# A nanobody against a nuclear transport factor 2 family protein

The starting design is a 118-residue nanobody that lays its three binding loops, CDR1 to CDR3, across a sheet and a neighbouring helix of a nuclear transport factor 2 family protein from Bacteroidota. All structures and binding effects described here are computed, not measured.

Target sequence: QNMESDFNKHAAEVKTYFTLNGQHTVKIDGNTAIGVSFSQLKMVRENDGKDILSDYSVKYEDIYIFQNDKWLIKERTGHFLIIETKILNN

Starting nanobody: QVKLEESGGGLVQAGGSLRLSCAASGSTSSLLIMGWFRQAPGKEREFVADIDLRSGDPYYADSVKGRFTIYRDNYKNTVYLQMNSLKPEDTAVYYCNAWDPIRGLNYWGQGTQVTVSS

Numbering is sequential along each chain and follows no antibody scheme. In CDR1, Leu32 rests on target Tyr56 and Phe80, and Ile33 on target Met43. In CDR2, Asp50 forms a salt bridge with target Arg45, Asp52 hydrogen-bonds to target Tyr56, and Arg54 and Tyr59 lie against the sheet.

In CDR3, Trp99, Pro101 and Ile102 cover aromatic and aliphatic target side chains. Arg103 hydrogen-bonds to the backbone of target Arg76, while Asn97 and Asn106 both bond to target His10. Each round alters the parent, meaning the best design so far, and every swap is in the binder.

## Round 1: Trp99 to Leu

According to the structural model, Trp99 to Leu decreases binding. The parent's indole lies against target Phe7 and Tyr17, whereas the variant cannot be placed reliably. Leucine may be a poor substitute for a broad ring among these aromatic neighbours. Trp99 stays.

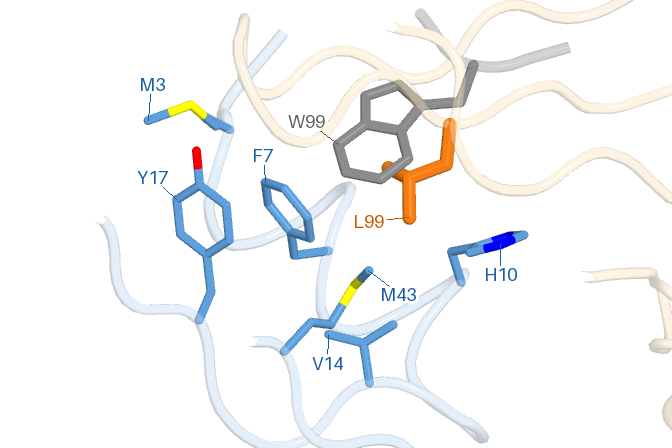
Trp99 to Leu near target Phe7, His10 and Tyr17, with the old side chain gray, the new one orange and target residues blue. Here and below, any dashes link polar atoms that lie close in one sampled model; the text counts only contacts that most of the models share.

## Round 2: Asn106 to Arg

Modelling suggests that with Asn106 to Arg the binder retains its affinity. Asparagine hydrogen-bonds to target His10, but the variant's pose is too uncertain to show whether the longer, charged arginine replaces that bond. The parent is kept.

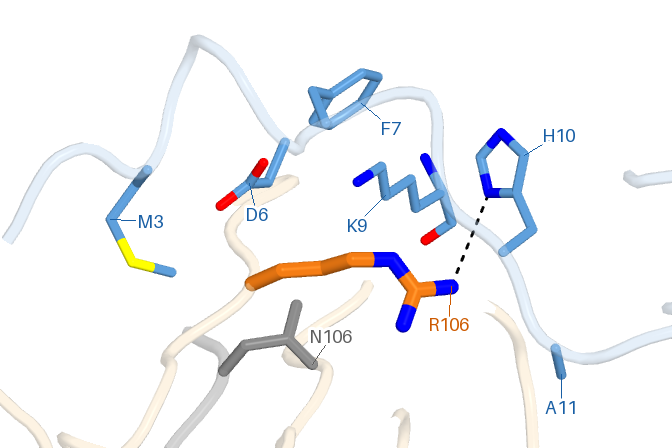
Asn106 to Arg beside target Asp6, Phe7, Lys9 and His10.

## Round 3: Trp99 to Gln and Arg103 to Asp

The variant carrying Trp99 to Gln and Arg103 to Asp, modelled with the target, seems no different as a binder. In the parent, Trp99 meets target Phe7 and Tyr17, and Arg103 bonds to the backbone of target Arg76. No dependable pose emerges to explain why both can be replaced. One swap might offset the other, and neither is carried forward.

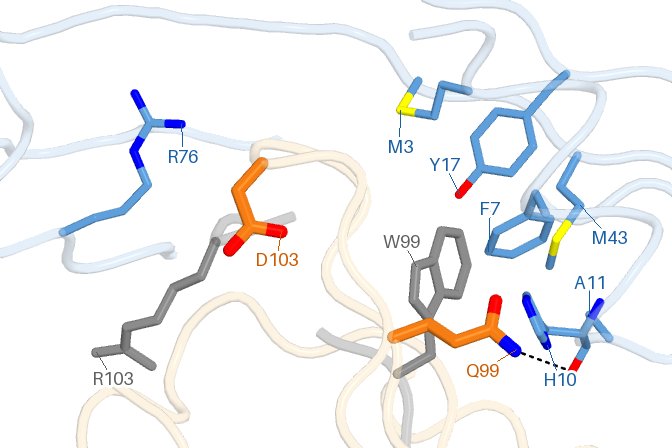
Trp99 to Gln and Arg103 to Asp, with target Phe7, Tyr17 and Arg76.

## Round 4: Tyr59 to Gly

After Tyr59 to Gly, the predicted affinity is lower. Tyrosine spreads over target Arg45, Glu46 and Asn47, and the variant has no well-defined placement. Glycine removes that covering surface and loosens the backbone, either of which could account for the loss. Tyr59 remains.

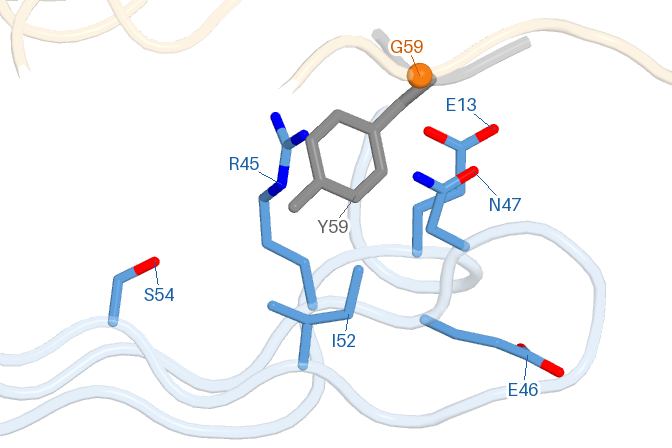
Tyr59 to Gly beside target Arg45, Glu46 and Asn47.

## Round 5: Pro58 to Asn

When Pro58 to Asn is introduced into the parent, predicted binding improves. Proline only grazes target Asn47, while Asn58 makes a backbone hydrogen bond to it. Binder Trp108 also comes to rest on target His10. Removing proline's ring frees an amide hydrogen and relaxes the backbone, which may let this stretch fit the target better. The Asn58 variant becomes the parent.

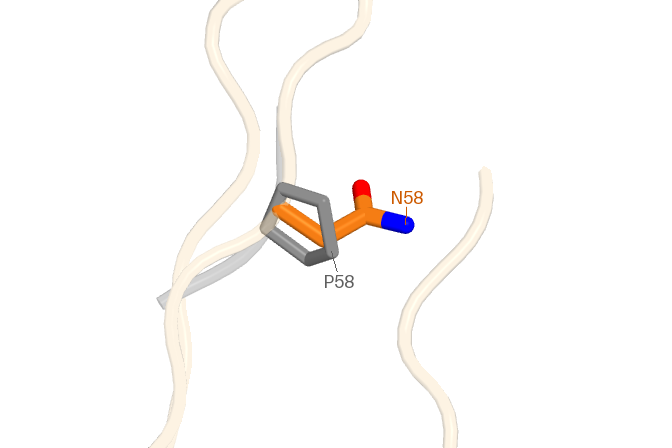
Pro58 to Asn, with no target residue near enough to be drawn.

## Round 6: Asp50 to Phe

Asp50 to Phe is predicted to be highly detrimental to binding. Aspartate pairs with the positive charge of target Arg45, and the variant yields no trustworthy pose. The likely cost is twofold: the salt bridge disappears, and a bulky ring enters a site suited to a small anion. Asp50 is retained.

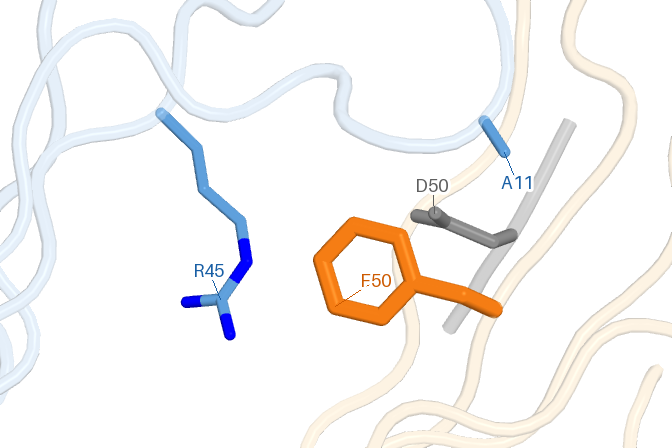
Asp50 to Phe with target Ala11 and Arg45.

## Round 7: Asn97 to Leu and Ile102 to Phe

In the structural model, Asn97 to Leu with Ile102 to Phe leaves binding essentially unaffected. Position 97 only skims target His10 before and after. Phe102 keeps isoleucine's contacts with target Val58, Tyr60 and Phe80, gives up Arg76, and reaches Ser39 and Leu41.

Elsewhere, binder Ser29 and Ser30 gain contacts with the sheet, while binder Asn106 and Trp108 leave target His10. Gains on the sheet may balance losses at the helix. Neither swap is adopted.

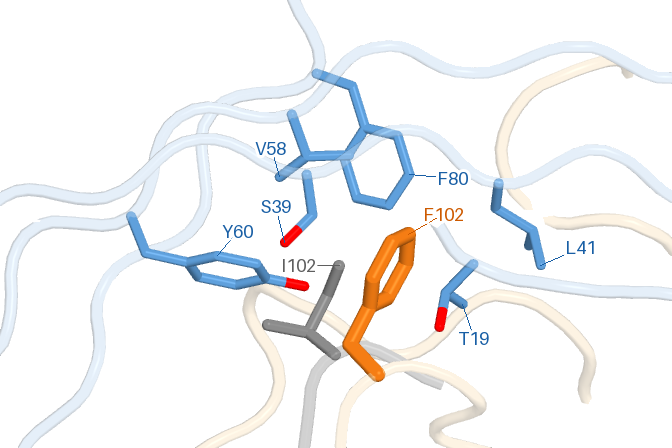
Ile102 to Phe among target Leu41, Val58, Tyr60 and Phe80, with the old binder laid onto the new pose.

## Round 8: Asp52 to Gln and Trp99 to Asn

Modelling suggests that with Asp52 to Gln and Trp99 to Asn the binder loses much of its affinity. The parent's Asp52 touches and hydrogen-bonds to target Tyr56, and its Trp99 meets target Phe7 and Tyr17. The variant's position is unresolved. Disturbing two separate patches may explain the large loss, though this round cannot apportion it. The parent stands.

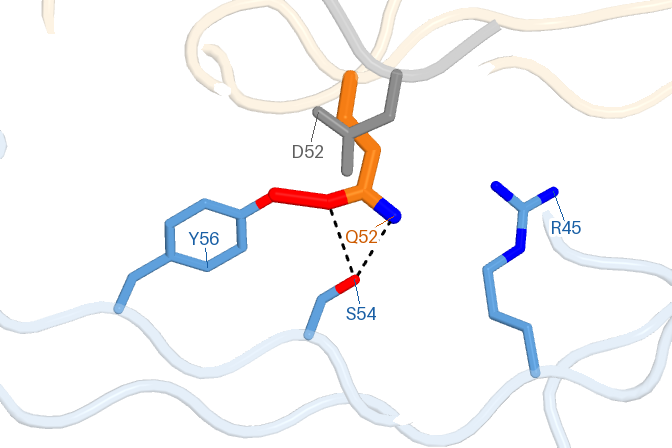
Asp52 to Gln near target Arg45, Ser54 and Tyr56.

## Round 9: Asn106 to His

Modelled in the complex, the Asn106 to His variant appears to bind about as well as the parent. Asparagine lies against target His10, whereas histidine lies against target Phe7. This looks like an even exchange of modest contacts, and Asn106 stays.

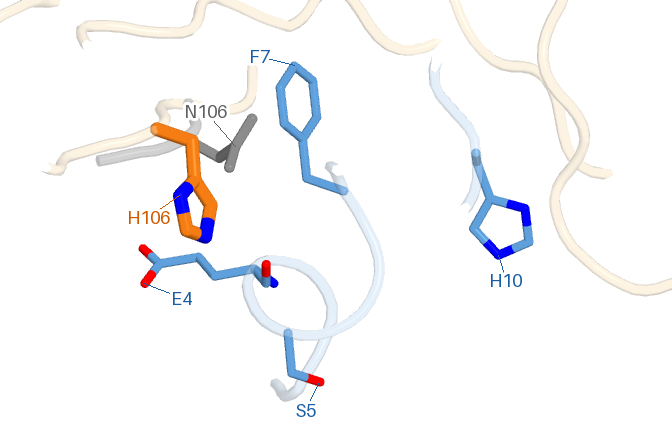
Asn106 to His near target Phe7 and His10.

## Round 10: Trp99 to Asn

After Trp99 to Asn alone, the computed affinity is lower. The small amide probably cannot reproduce the indole's contacts with target Phe7 and Tyr17, although there is no reliable pose to confirm it. The loss is milder than in round 8, on the same parent, which implies that Asp52 to Gln adds harm in that pair. Trp99 is kept.

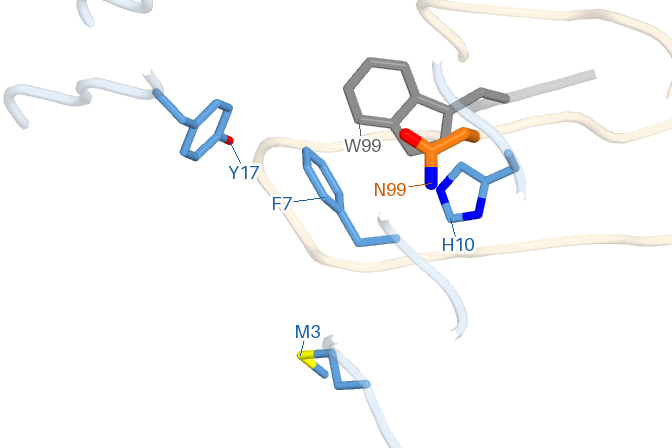
Trp99 to Asn with target Met3, Phe7, His10 and Tyr17.

## Round 11: Arg103 to Gln

When Arg103 to Gln enters the parent, modelled binding improves. In this parent, arginine only brushes target Arg76 and lacks the backbone hydrogen bond seen in the starting design. Glutamine restores that bond. Its neutral amide also avoids placing a positive charge near the target's arginine, which may contribute. Gln103 is carried forward alongside Asn58.

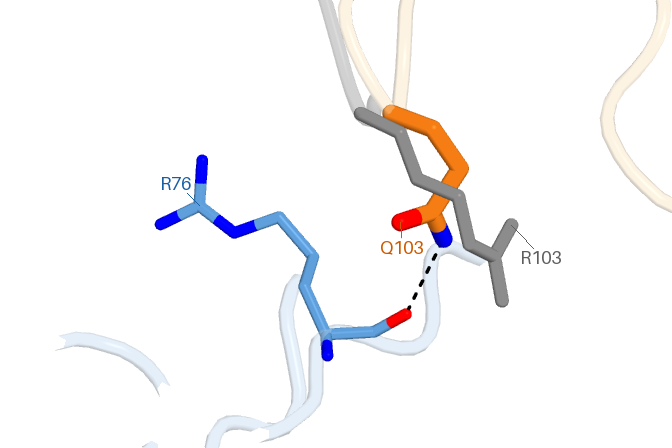
Arg103 to Gln beside target Arg76.

## Round 12: Asn58 to Gly and Tyr59 to Phe

Together, Asn58 to Gly and Tyr59 to Phe are expected to be detrimental to binding. Local contacts hardly explain it: Gly58 keeps the backbone bond to target Asn47, and Phe59 still covers target Arg45 and Asn47 while adding Glu46.

Farther away, binder Lys65 loses its salt bridge with target Asp48, and binder Pro101 parts from target Leu41. A looser backbone or the missing hydroxyl could alter how the binder sits, but the two effects cannot be separated. Both swaps are dropped.

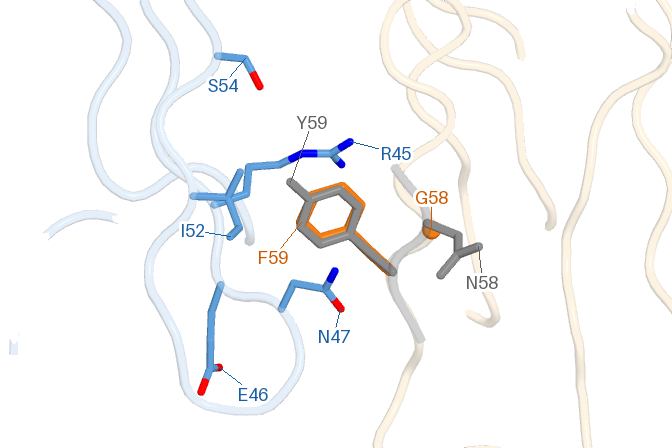
Asn58 to Gly and Tyr59 to Phe alongside target Arg45, Glu46 and Asn47.

## Round 13: Leu32 to Tyr and Gln103 to His

According to the model, Leu32 to Tyr with Gln103 to His sharply decreases binding. In the parent, Leu32 nestles against target Tyr56 and Phe80, and Gln103 bonds to the backbone of target Arg76. Tyrosine may crowd the aromatic patch, or histidine may miss the bond, but without a credible pose both ideas remain conjecture. The parent is unchanged.

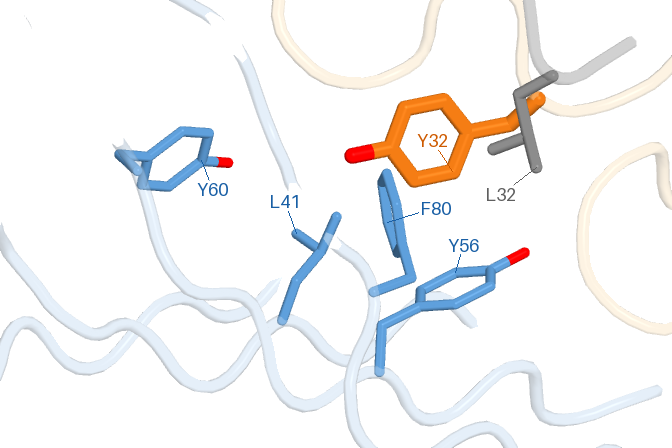
Leu32 to Tyr among target Leu41, Tyr56, Tyr60 and Phe80.

## Round 14: Asn97 to Glu

Modelling indicates that the binder keeps about the same affinity upon Asn97 to Glu. Asparagine makes only glancing contact with target His10, and glutamate is similarly peripheral to target Lys9 and His10. The new charge forms no salt bridge, which may be why it matters little. Asn97 remains.

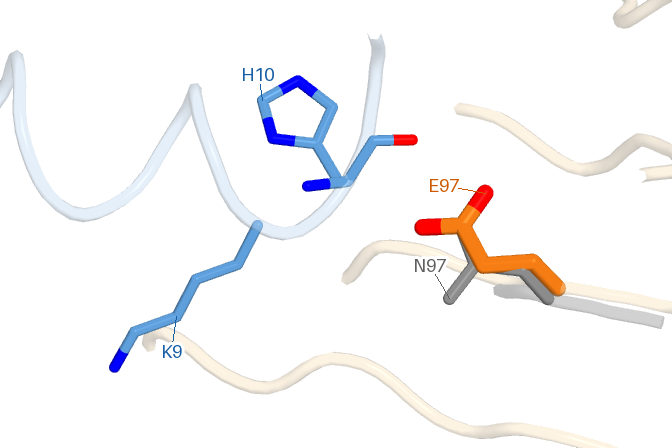
Asn97 to Glu near target Lys9 and His10.

## Round 15: Gln103 to Glu

The Gln103 to Glu variant, modelled with the target, seems a weaker binder. A salt bridge with target Arg76 replaces the hydrogen bond to that residue's backbone, and the pose shifts. Binder Ile33 and Trp99 gain contact with target His10, Trp99 also reaches target Met43, and binder Trp108 loses its contact with His10.

These contacts do not clearly explain the loss. Possibly the charge pair fails to repay the lost backbone bond and the cost of stripping water from a carboxylate. Gln103 stays.

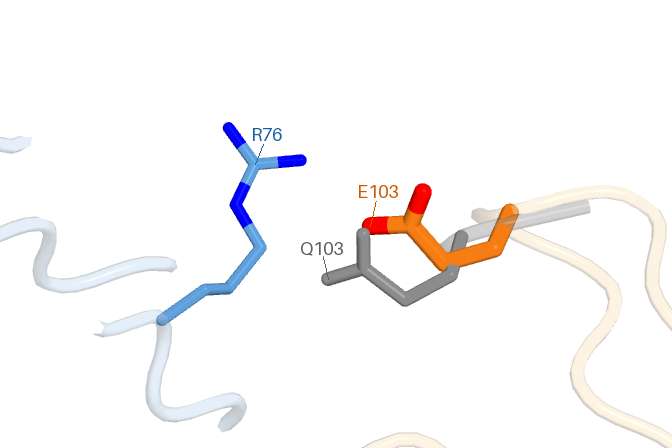
Gln103 to Glu beside target Arg76, with the old binder laid onto the new pose.

## Round 16: Leu32 to Val and Asn106 to Tyr

After Leu32 to Val and Asn106 to Tyr, the predicted affinity is higher. Val32 keeps leucine's contacts with target Tyr56 and Phe80 and adds Leu41. Tyr106, like the asparagine before it, leans on target His10.

The binder also shifts. Its Ser29 gains a hydrogen bond to the backbone of target Gly78, and its Ile33 meets target Ala11 and Arg45. Meanwhile Trp99 leaves target Phe7, and Ile102 leaves target Arg76 and Gly78. The shorter valine may let CDR1 settle closer, and tyrosine may offer the histidine a broader face, but neither swap is tested alone. Both pass into the parent.

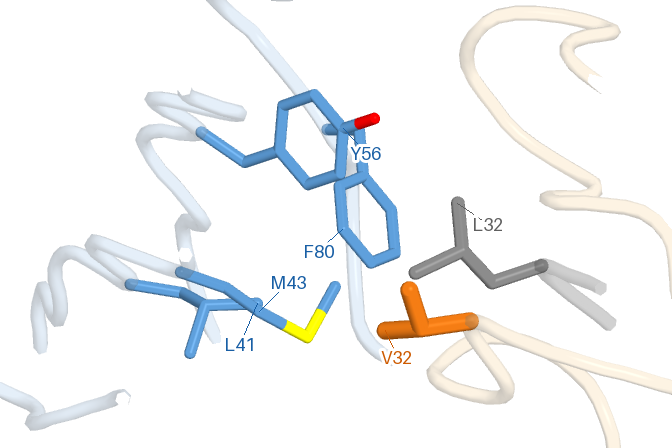
Leu32 to Val among target Leu41, Met43, Tyr56 and Phe80.

## Round 17: Ser55 to Thr

Introducing Ser55 to Thr leaves computed binding essentially unchanged. Serine scarcely reaches target Tyr56, Ile83 and Thr85, whereas threonine, with its extra methyl group, sits against Tyr56 and Thr85. However, binder Ile33 loses contact with target Arg45, and binder Asn58 loses its backbone bond to target Asn47. The changes plausibly cancel, and Ser55 is kept.

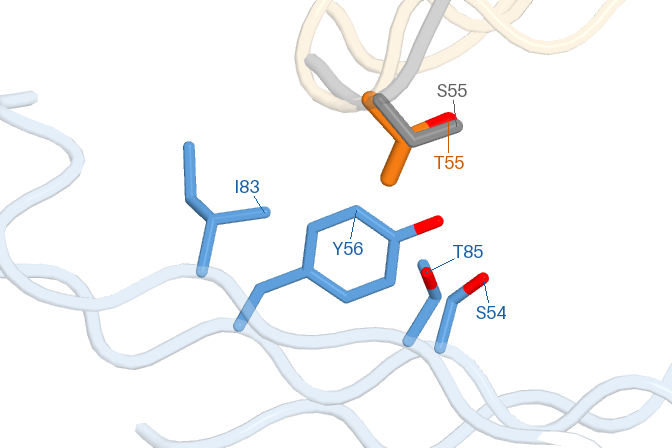
Ser55 to Thr near target Tyr56, Ile83 and Thr85.

## Round 18: Trp99 to Val

Relative to the parent, Trp99 to Val is predicted to be severely detrimental to binding. The indole now spans target His10, Ala11, Val14, Tyr17 and Met43, linking helix and sheet. The variant cannot be positioned with confidence, and a short, branched side chain presumably leaves much of that surface uncovered. Trp99 is retained.

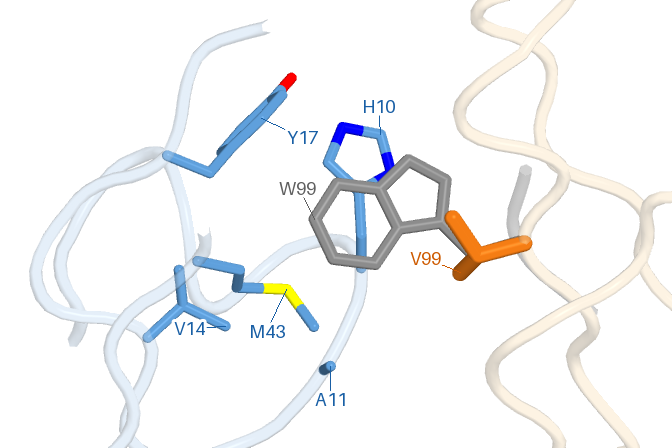
Trp99 to Val among target His10, Val14, Tyr17 and Met43, with the variant laid onto the earlier design's pose.

## The resulting design

The best design is the one from round 16, carrying Leu32 to Val, Pro58 to Asn, Arg103 to Gln and Asn106 to Tyr. It is predicted to bind far better than the starting nanobody, and its interface is modelled with moderate confidence.

Final nanobody: QVKLEESGGGLVQAGGSLRLSCAASGSTSSLVIMGWFRQAPGKEREFVADIDLRSGDNYYADSVKGRFTIYRDNYKNTVYLQMNSLKPEDTAVYYCNAWDPIQGLYYWGQGTQVTVSS

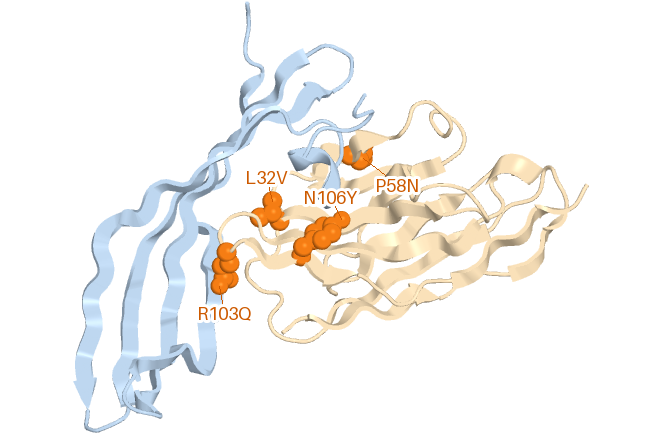
The whole final complex, with the target pale blue, the binder pale orange and side chains that differ from the start as orange spheres.

## What this target wants from a binder

The predictions favor nonpolar coverage of the target's sheet. Binder Val32 meets target Leu41, Tyr56 and Phe80, while binder Ile33, Pro101 and Ile102 extend the cover over target Met43, Tyr17, Val58 and Tyr60. Toward the helix, they favor a large aromatic side chain at binder position 99. Leucine, asparagine and valine each weaken predicted binding there, and glutamine is tolerated in its only test, paired with Asp103. Compact Val32 and aromatic Tyr106 are supported as a pair.

Among the binder's polar contacts, the predictions favor Asp50 opposite target Arg45 and Asp52 beside target Tyr56. Nearby, they prefer asparagine to proline at position 58, with the Tyr59 ring retained. At position 103, neutral glutamine fares better than arginine or glutamate, although in the final pose it rests on target Tyr60 instead of bonding to Arg76. Binder positions 55, 97 and 106 accept the single swaps tried with little effect.

The models argue against placing a bulky nonpolar group at binder position 50, stripping the ring from 59 or 99, and combining Tyr32 with His103 or Gly58 with Phe59. They also caution against judging a swap by one new contact, since an added salt bridge or closer packing can come with losses elsewhere in the interface.